The target was a bacterial DUF4926 domain-containing protein.

Target sequence: MEKTKKIEEIEEFDKVLLKTGEIAYVVEIYGGGEAFEADIDKPNGKIETDMIWPKDIDKVFKKSKIN

Starting nanobody (VHH), numbered sequentially along the chain: EVQLVESGGGVVQPGGSLRLSCAASGFTIRNALLYWYRQAAGIERELIASISSEGDTWYVDSVKGRFTISRDNSENTMYLQMNSLRAEDTGLYYCARRRDSEGRRYLGSRLGFDYWGQGTLVTVSS

Co-folded model of the target and the binder:
Amino acid sequence: MEKTKKIEEIEEFDKVLLKTGEIAYVVEIYGGGEAFEADIDKPNGKIETDMIWPKDIDKVFKKSKIN
Amino acid sequence: EVQLVESGGGVVQPGGSLRLSCAASGFTIRNALLYWYRQAAGIERELIASISSEGDTWYVDSVKGRFTISRDNSENTMYLQMNSLRAEDTGLYYCARRRDSEGRRYLGSRLGFDYWGQGTLVTVSS
């Protein structure tokens, strides 16, 4: 089970679950967490980049340390 | 071919207003994620405003309440309305679009190819 953290703790490259049920990865953080640019996983393996806001986020996962 | 062309820059007094245009060709701006950046001399480009695919906007604190980003789908043009201009707003203003990515951007260069305009110069001086 992936561990989670607070929205205030979001960092670049964090994985998030959106309230839509979509998985996204944070690419940029704006205004110290006011908004984010994220790569959103879509059906058929497509990735769409868009802005997301704290209100759009259901969960923030802790990073997996991968070397 | 995707192109972005900025216009509307000029010399203005403090407290004045300008409206910048970003005319797009080669794609429709409807539902596009679009950005305004600015660059003062000797400083890296700063993201100042963005508009999401759904039309939601974000602004950096230094321009909140003074600048408004919008788009006009019929003209295929994005705008930046700049009010209450200050000397610190002086710089070259660019519009930009993130290139659609087939792969996950965060695993590689986050600078990926962006579509940029040539810039339009805004000078705020008394």

All structures and effects on binding described here were computed rather than measured, and may be mistaken.

## Positions 53, 58 and 98

The first mutant, S53N/W58Y/R98N, ranked lower than the starting nanobody, which served as the baseline. It put an amide and a smaller aromatic ring into CDR2 and removed a positive charge from CDR3. Neither design could be placed reliably on the target, so contacts offered no explanation.

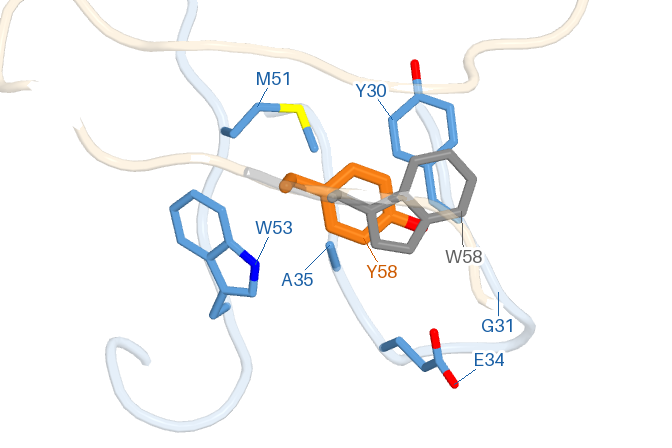
W58Y is shown with the old side chain in gray, the new one in orange, and target residues including Y30, E34, A35 and M51 in blue. Dashes in these pictures mark polar contacts in a single prediction; a bond that most other predictions lack is treated as absent in the text.

## Valine at 58

W58V in CDR2 also came out behind the start in the prediction. Valine offers much less surface than tryptophan and cannot donate a side-chain hydrogen bond, but with both complexes uncertain, no particular interaction could be blamed.

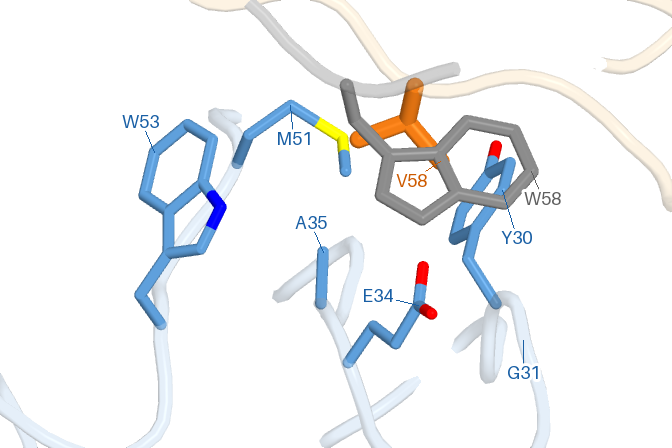
W58V is shown with target Y30, E34, A35 and M51.

## Tyrosine at 98

R98Y was expected to hurt binding, and the start remained the baseline. A flexible cation in CDR3 had become a neutral aromatic ring. The lost charge may have mattered against this acidic target, though there was no dependable structure to support the idea.

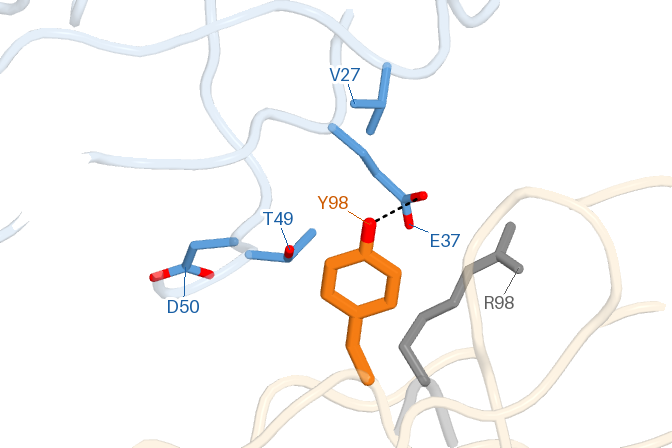
R98Y is shown with target V27, E37, T49 and D50.

## Isoleucine at 101

With S101I in CDR3, predicted binding was stronger, and this mutant became the baseline. The nanobody now took up a credible position on the target, yet the isoleucine itself only grazed target I47. So slight a contact hardly explained the gain; the branched, nonpolar side chain may instead have favored a suitable loop shape.

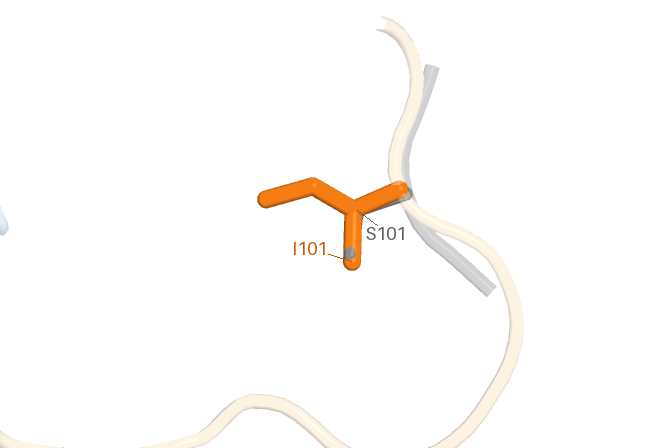
S101I is shown with no target residue close enough to be drawn.

## Isoleucine at 52

S52I ranked far lower than the new baseline. The small CDR2 serine had rested against target W53, whereas the mutant had no well-defined binding position. The space beside the indole ring was probably too tight for isoleucine, although loss of the hydroxyl could also have contributed.

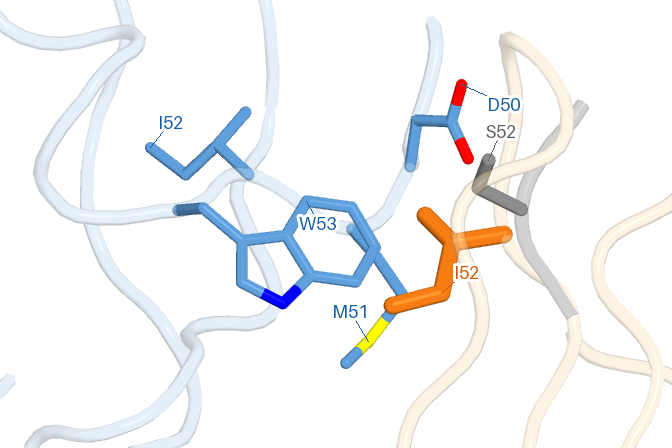
S52I is overlaid on the earlier design's pose beside target D50, M51, I52 and W53.

## Positions 57, 58 and 108

T57Y/W58V/G108Y was far inferior by the score. In the baseline's CDR2, T57 had brushed target W53, while W58 lay against target Y30 and A35 and hydrogen-bonded to E34. G108 in CDR3 had no lasting partner. The mutant could not be placed reliably. Losing the tryptophan was a plausible cause, since W58V alone had ranked lower earlier, but the two added tyrosines could not be excluded.

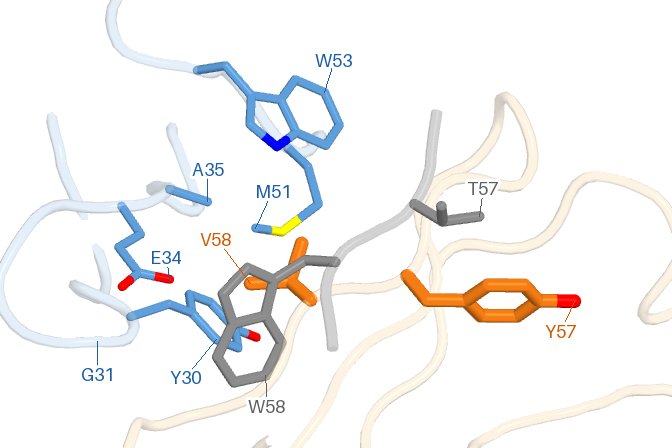
W58V and T57Y are shown with target Y30, E34, A35 and W53.

## Positions 33, 56 and 104

Predicted binding was weaker for L33F/D56N/R104K. L33 in CDR1 had nestled against target T49, D50 and M51, binder D56 in CDR2 had leaned on target W53, and R104 in CDR3 had just reached target I47. After the mutations, the arrangement of the complex was uncertain. A rigid phenyl ring might have crowded the target strand, but its effect was not separated from the other two.

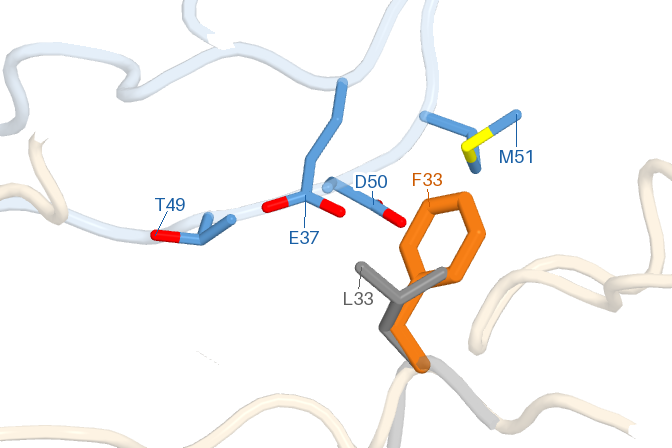
L33F is overlaid on the earlier design's pose near target E37, T49, D50 and M51.

## Positions 53, 56 and 110

S53Y/D56V/R110H came out far behind in the prediction. Binder S53 had hydrogen-bonded to target D50 through both backbone and side chain, binder D56 had met target W53, and R110 in CDR3 had skimmed target V27. No convincing complex emerged for the mutant. A bulky ring at 53 could have disturbed the hydrogen bonds, though any of the three mutations might have been responsible.

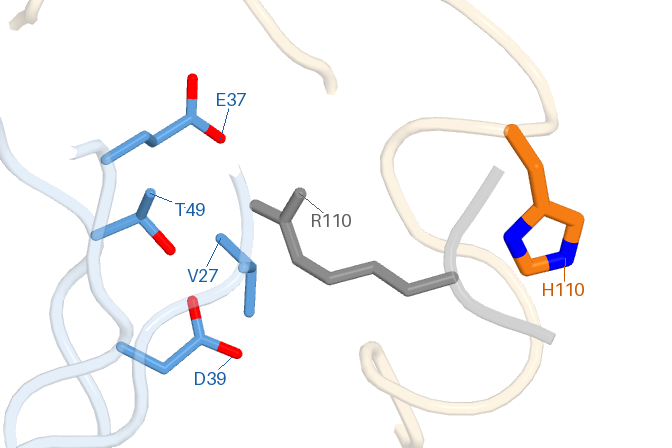
R110H is overlaid on the earlier design's pose near target V27, E37, D39 and T49.

## Lysine at 33

L33K was expected to hurt binding greatly. Leucine had covered target T49, D50 and M51, and with lysine the nanobody lost its defined position. Although the nearby aspartate might seem to invite a cation, this spot probably called for nonpolar packing, and burying a charge there would carry a high desolvation cost.

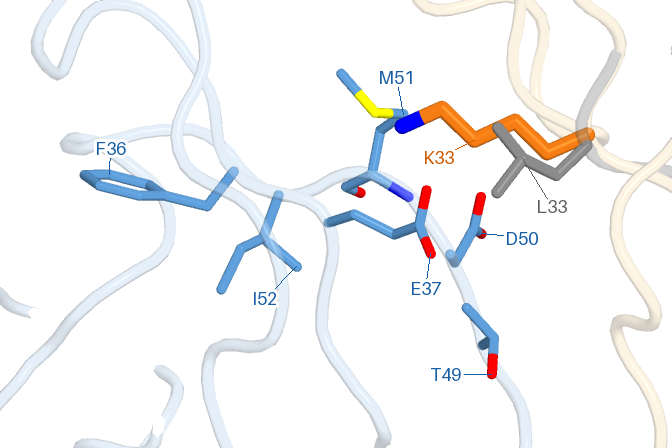
L33K is overlaid on the earlier design's pose among target E37, T49, D50 and M51.

## Leucine at 114

D114L ranked about level with the baseline and was not carried forward. Neither aspartate nor leucine at this CDR3 position made persistent contact with the target. Elsewhere, binder R98 settled against target T49, without appreciable benefit.

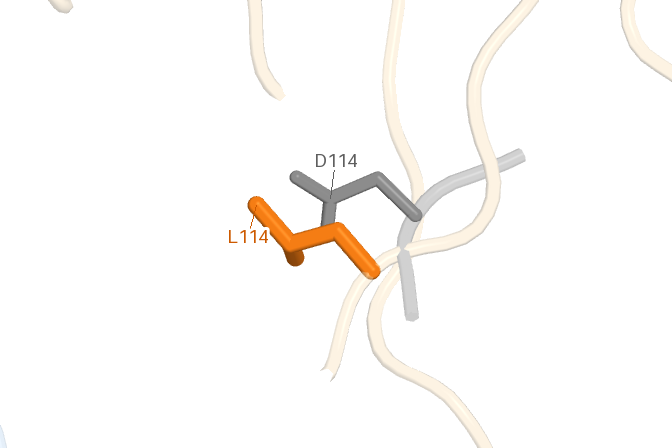
D114L is shown with no target residue within drawing range.

## Arginine at 53

S53R made predicted binding far stronger and joined S101I in the baseline. Arginine kept the backbone hydrogen bond to target D50 and gave up the one made by the serine hydroxyl. In exchange, it lay along target E48 and D50 and hydrogen-bonded to the backbone of T49.

A long, positive side chain plausibly suited this acidic strand, although no salt bridge was modelled. The gain came despite binder E54 now sitting near the like charge of target D50.

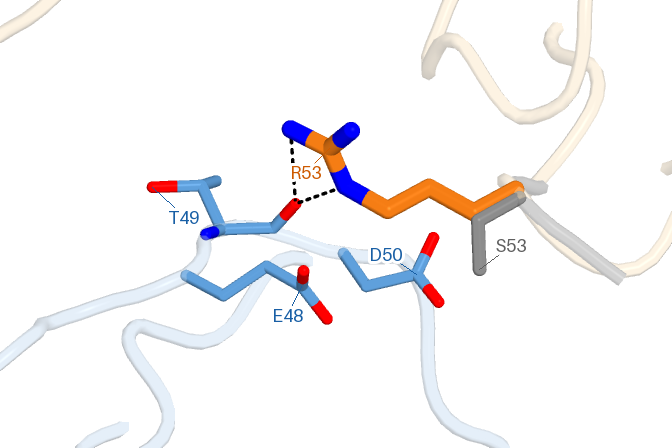
S53R is shown with target E48, T49 and D50.

## Positions 56, 113 and 114

D56R/F113T/D114L was superior by the score, and all three mutations entered the baseline. Binder R56 preserved the contact with target W53 and added a salt bridge to the target's own D56, while also approaching its positive K55. CDR3 positions 113 and 114 had no stable target contact before or after.

Elsewhere, binder R105 took over from R104 in touching target Y25 and pairing with D41. Binder R98 gained contact with target T49, and binder L33 lost contact with target M51. The new charge pair at 56 was an attractive explanation, but this mutant alone could not establish it.

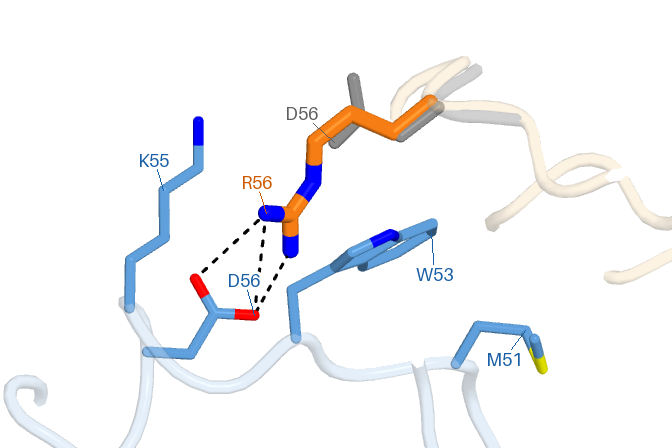
Binder D56R is shown with target M51, W53, K55 and D56.

## Serine at 53

The reversion R53S ranked lower than the baseline. Serine again hydrogen-bonded to target D50 through backbone and side chain, but the packing along E48 and D50 and the bond to the T49 backbone disappeared. Arginine's advantage thus held in the new background, probably because it engaged more of the strand.

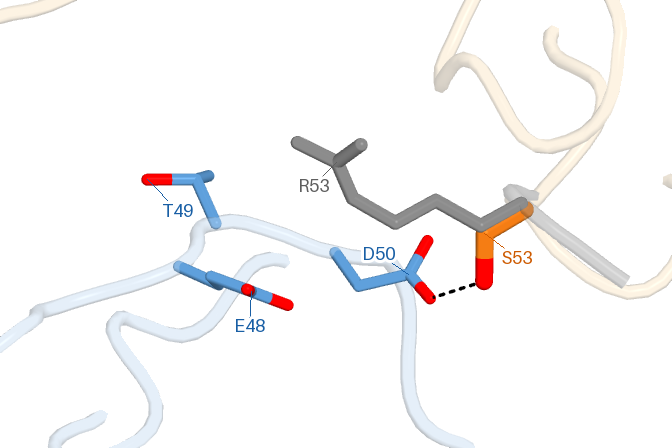
R53S is shown beside target E48, T49 and D50.

## Asparagine at 53

R53N came out behind in the prediction, so arginine stayed. Asparagine hydrogen-bonded to target E48 and D50 and retained both the backbone bond and the packing at D50, but it lacked the bond to T49. Binder R98 also left target T49, R105 exchanged target Y25 and D41 for a salt bridge to E37, and binder R104 paired with D41. Hydrogen bonds from a short, neutral side chain apparently could not replace arginine's reach and charge.

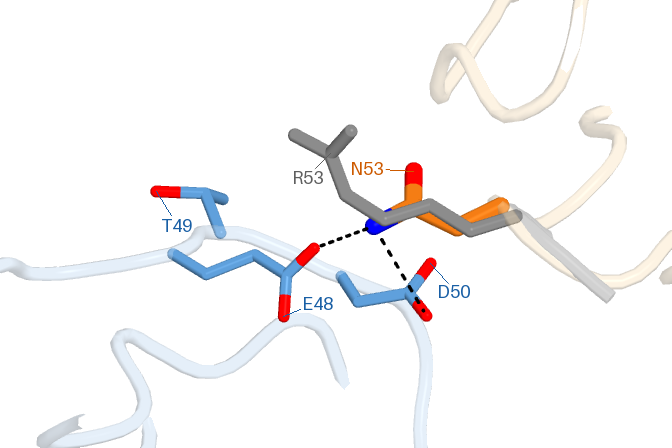
R53N is shown beside target E48, T49 and D50.

## Aspartate at 56

Predicted binding weakened with the reversion R56D, and the baseline was kept. Aspartate still touched target W53, and binder L33 regained target M51, but the salt bridge to target D56 was gone. Because T113 and L114 remained, this comparison isolated a benefit of arginine at 56. Attraction to target D56 seemingly outweighed repulsion from K55.

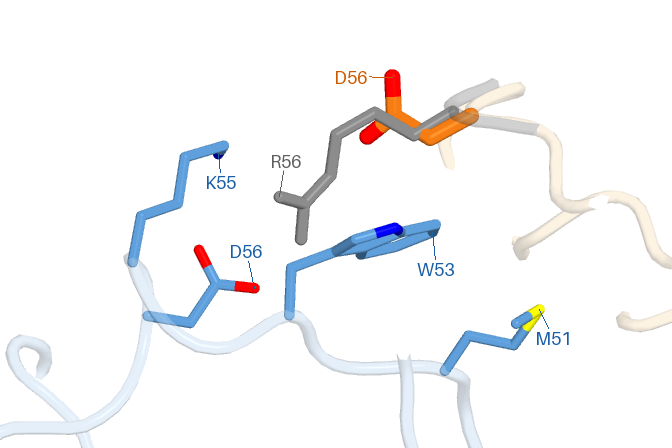
Binder R56D is shown with target M51, W53, K55 and D56.

## Isoleucine at 110

R110I left the ranking essentially unchanged and was not adopted. In this baseline, R110 lay against target V27 and E28 and formed salt bridges with E37 and D39; isoleucine kept none of these contacts. Binder R104 also replaced R105 as the partner of target D41, and R105 left target Y25. The contacts did not explain the even result, although exposed salt bridges often yield little once desolvation is paid for.

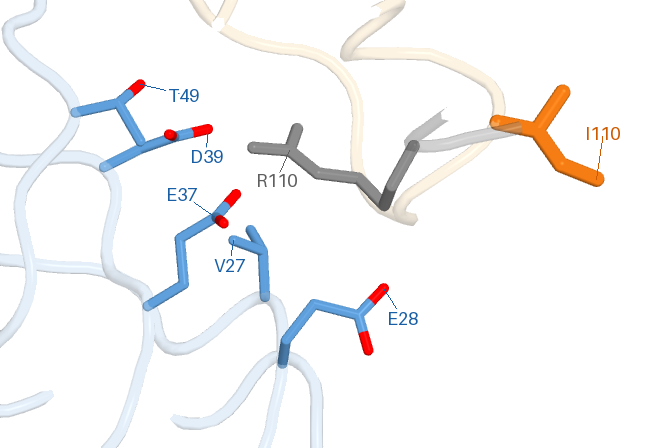
R110I is shown with target V27, E28, E37 and D39.

## Alanine at 103

G103A was expected neither to help nor to hurt, and glycine was retained. This CDR3 residue had lightly touched target G45 and I47, while alanine brushed only I47. An extra methyl group seemed to matter little at the rim of the interface.

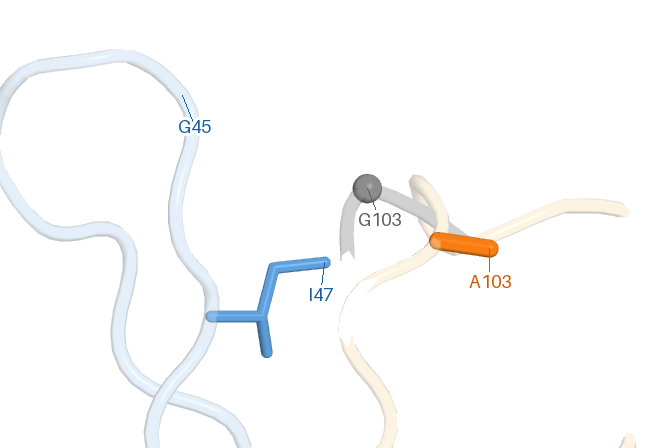
G103A is shown with target G45 and I47.

## The resulting design

The best design overall carried S53R/D56R/S101I/F113T/D114L. It ranked far higher than the start, and its interface was predicted with moderate confidence.

Final sequence: EVQLVESGGGVVQPGGSLRLSCAASGFTIRNALLYWYRQAAGIERELIASISREGRTWYVDSVKGRFTISRDNSENTMYLQMNSLRAEDTGLYYCARRRDIEGRRYLGSRLGTLYWGQGTLVTVSS

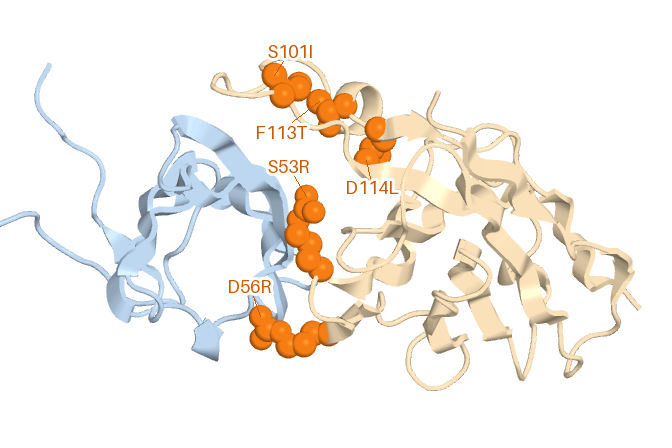
The final complex is shown with the target in pale blue, the binder in pale orange, and side chains that differ from the start as orange spheres.

## What the predictions favored

The predictions favored a binder that met the target's acidic strands with long, positive side chains while covering their nonpolar patches. The clearest preferences lay in CDR2: arginine at 53, along target E48 to D50, and arginine at 56, beside target W53 and D56. Around them, the preferred residues were a small serine at 52 against target W53, a broad tryptophan at 58 over target Y30, A35 and M51, and leucine at 33 in CDR1 against target T49 and D50.

In CDR3, isoleucine was favored at 101 despite little direct contact, and arginine was worth keeping at 98, where it finally paired with target E37. Binder K64, E102 and R105 formed further salt bridges with target E34, K46 and D41, respectively, but were never mutated. The tolerance of R110I cautioned against assuming that every such pair mattered, and positions 103 and 114 likewise accepted the replacements tried.

The changes to avoid were a larger branched residue at 52, lysine at 33, valine at 58, tyrosine at 98, short polar residues at 53 and aspartate at 56. Added positive charge was expected to help where it could reach along acidic surface, but not in place of the closely packed leucine of CDR1.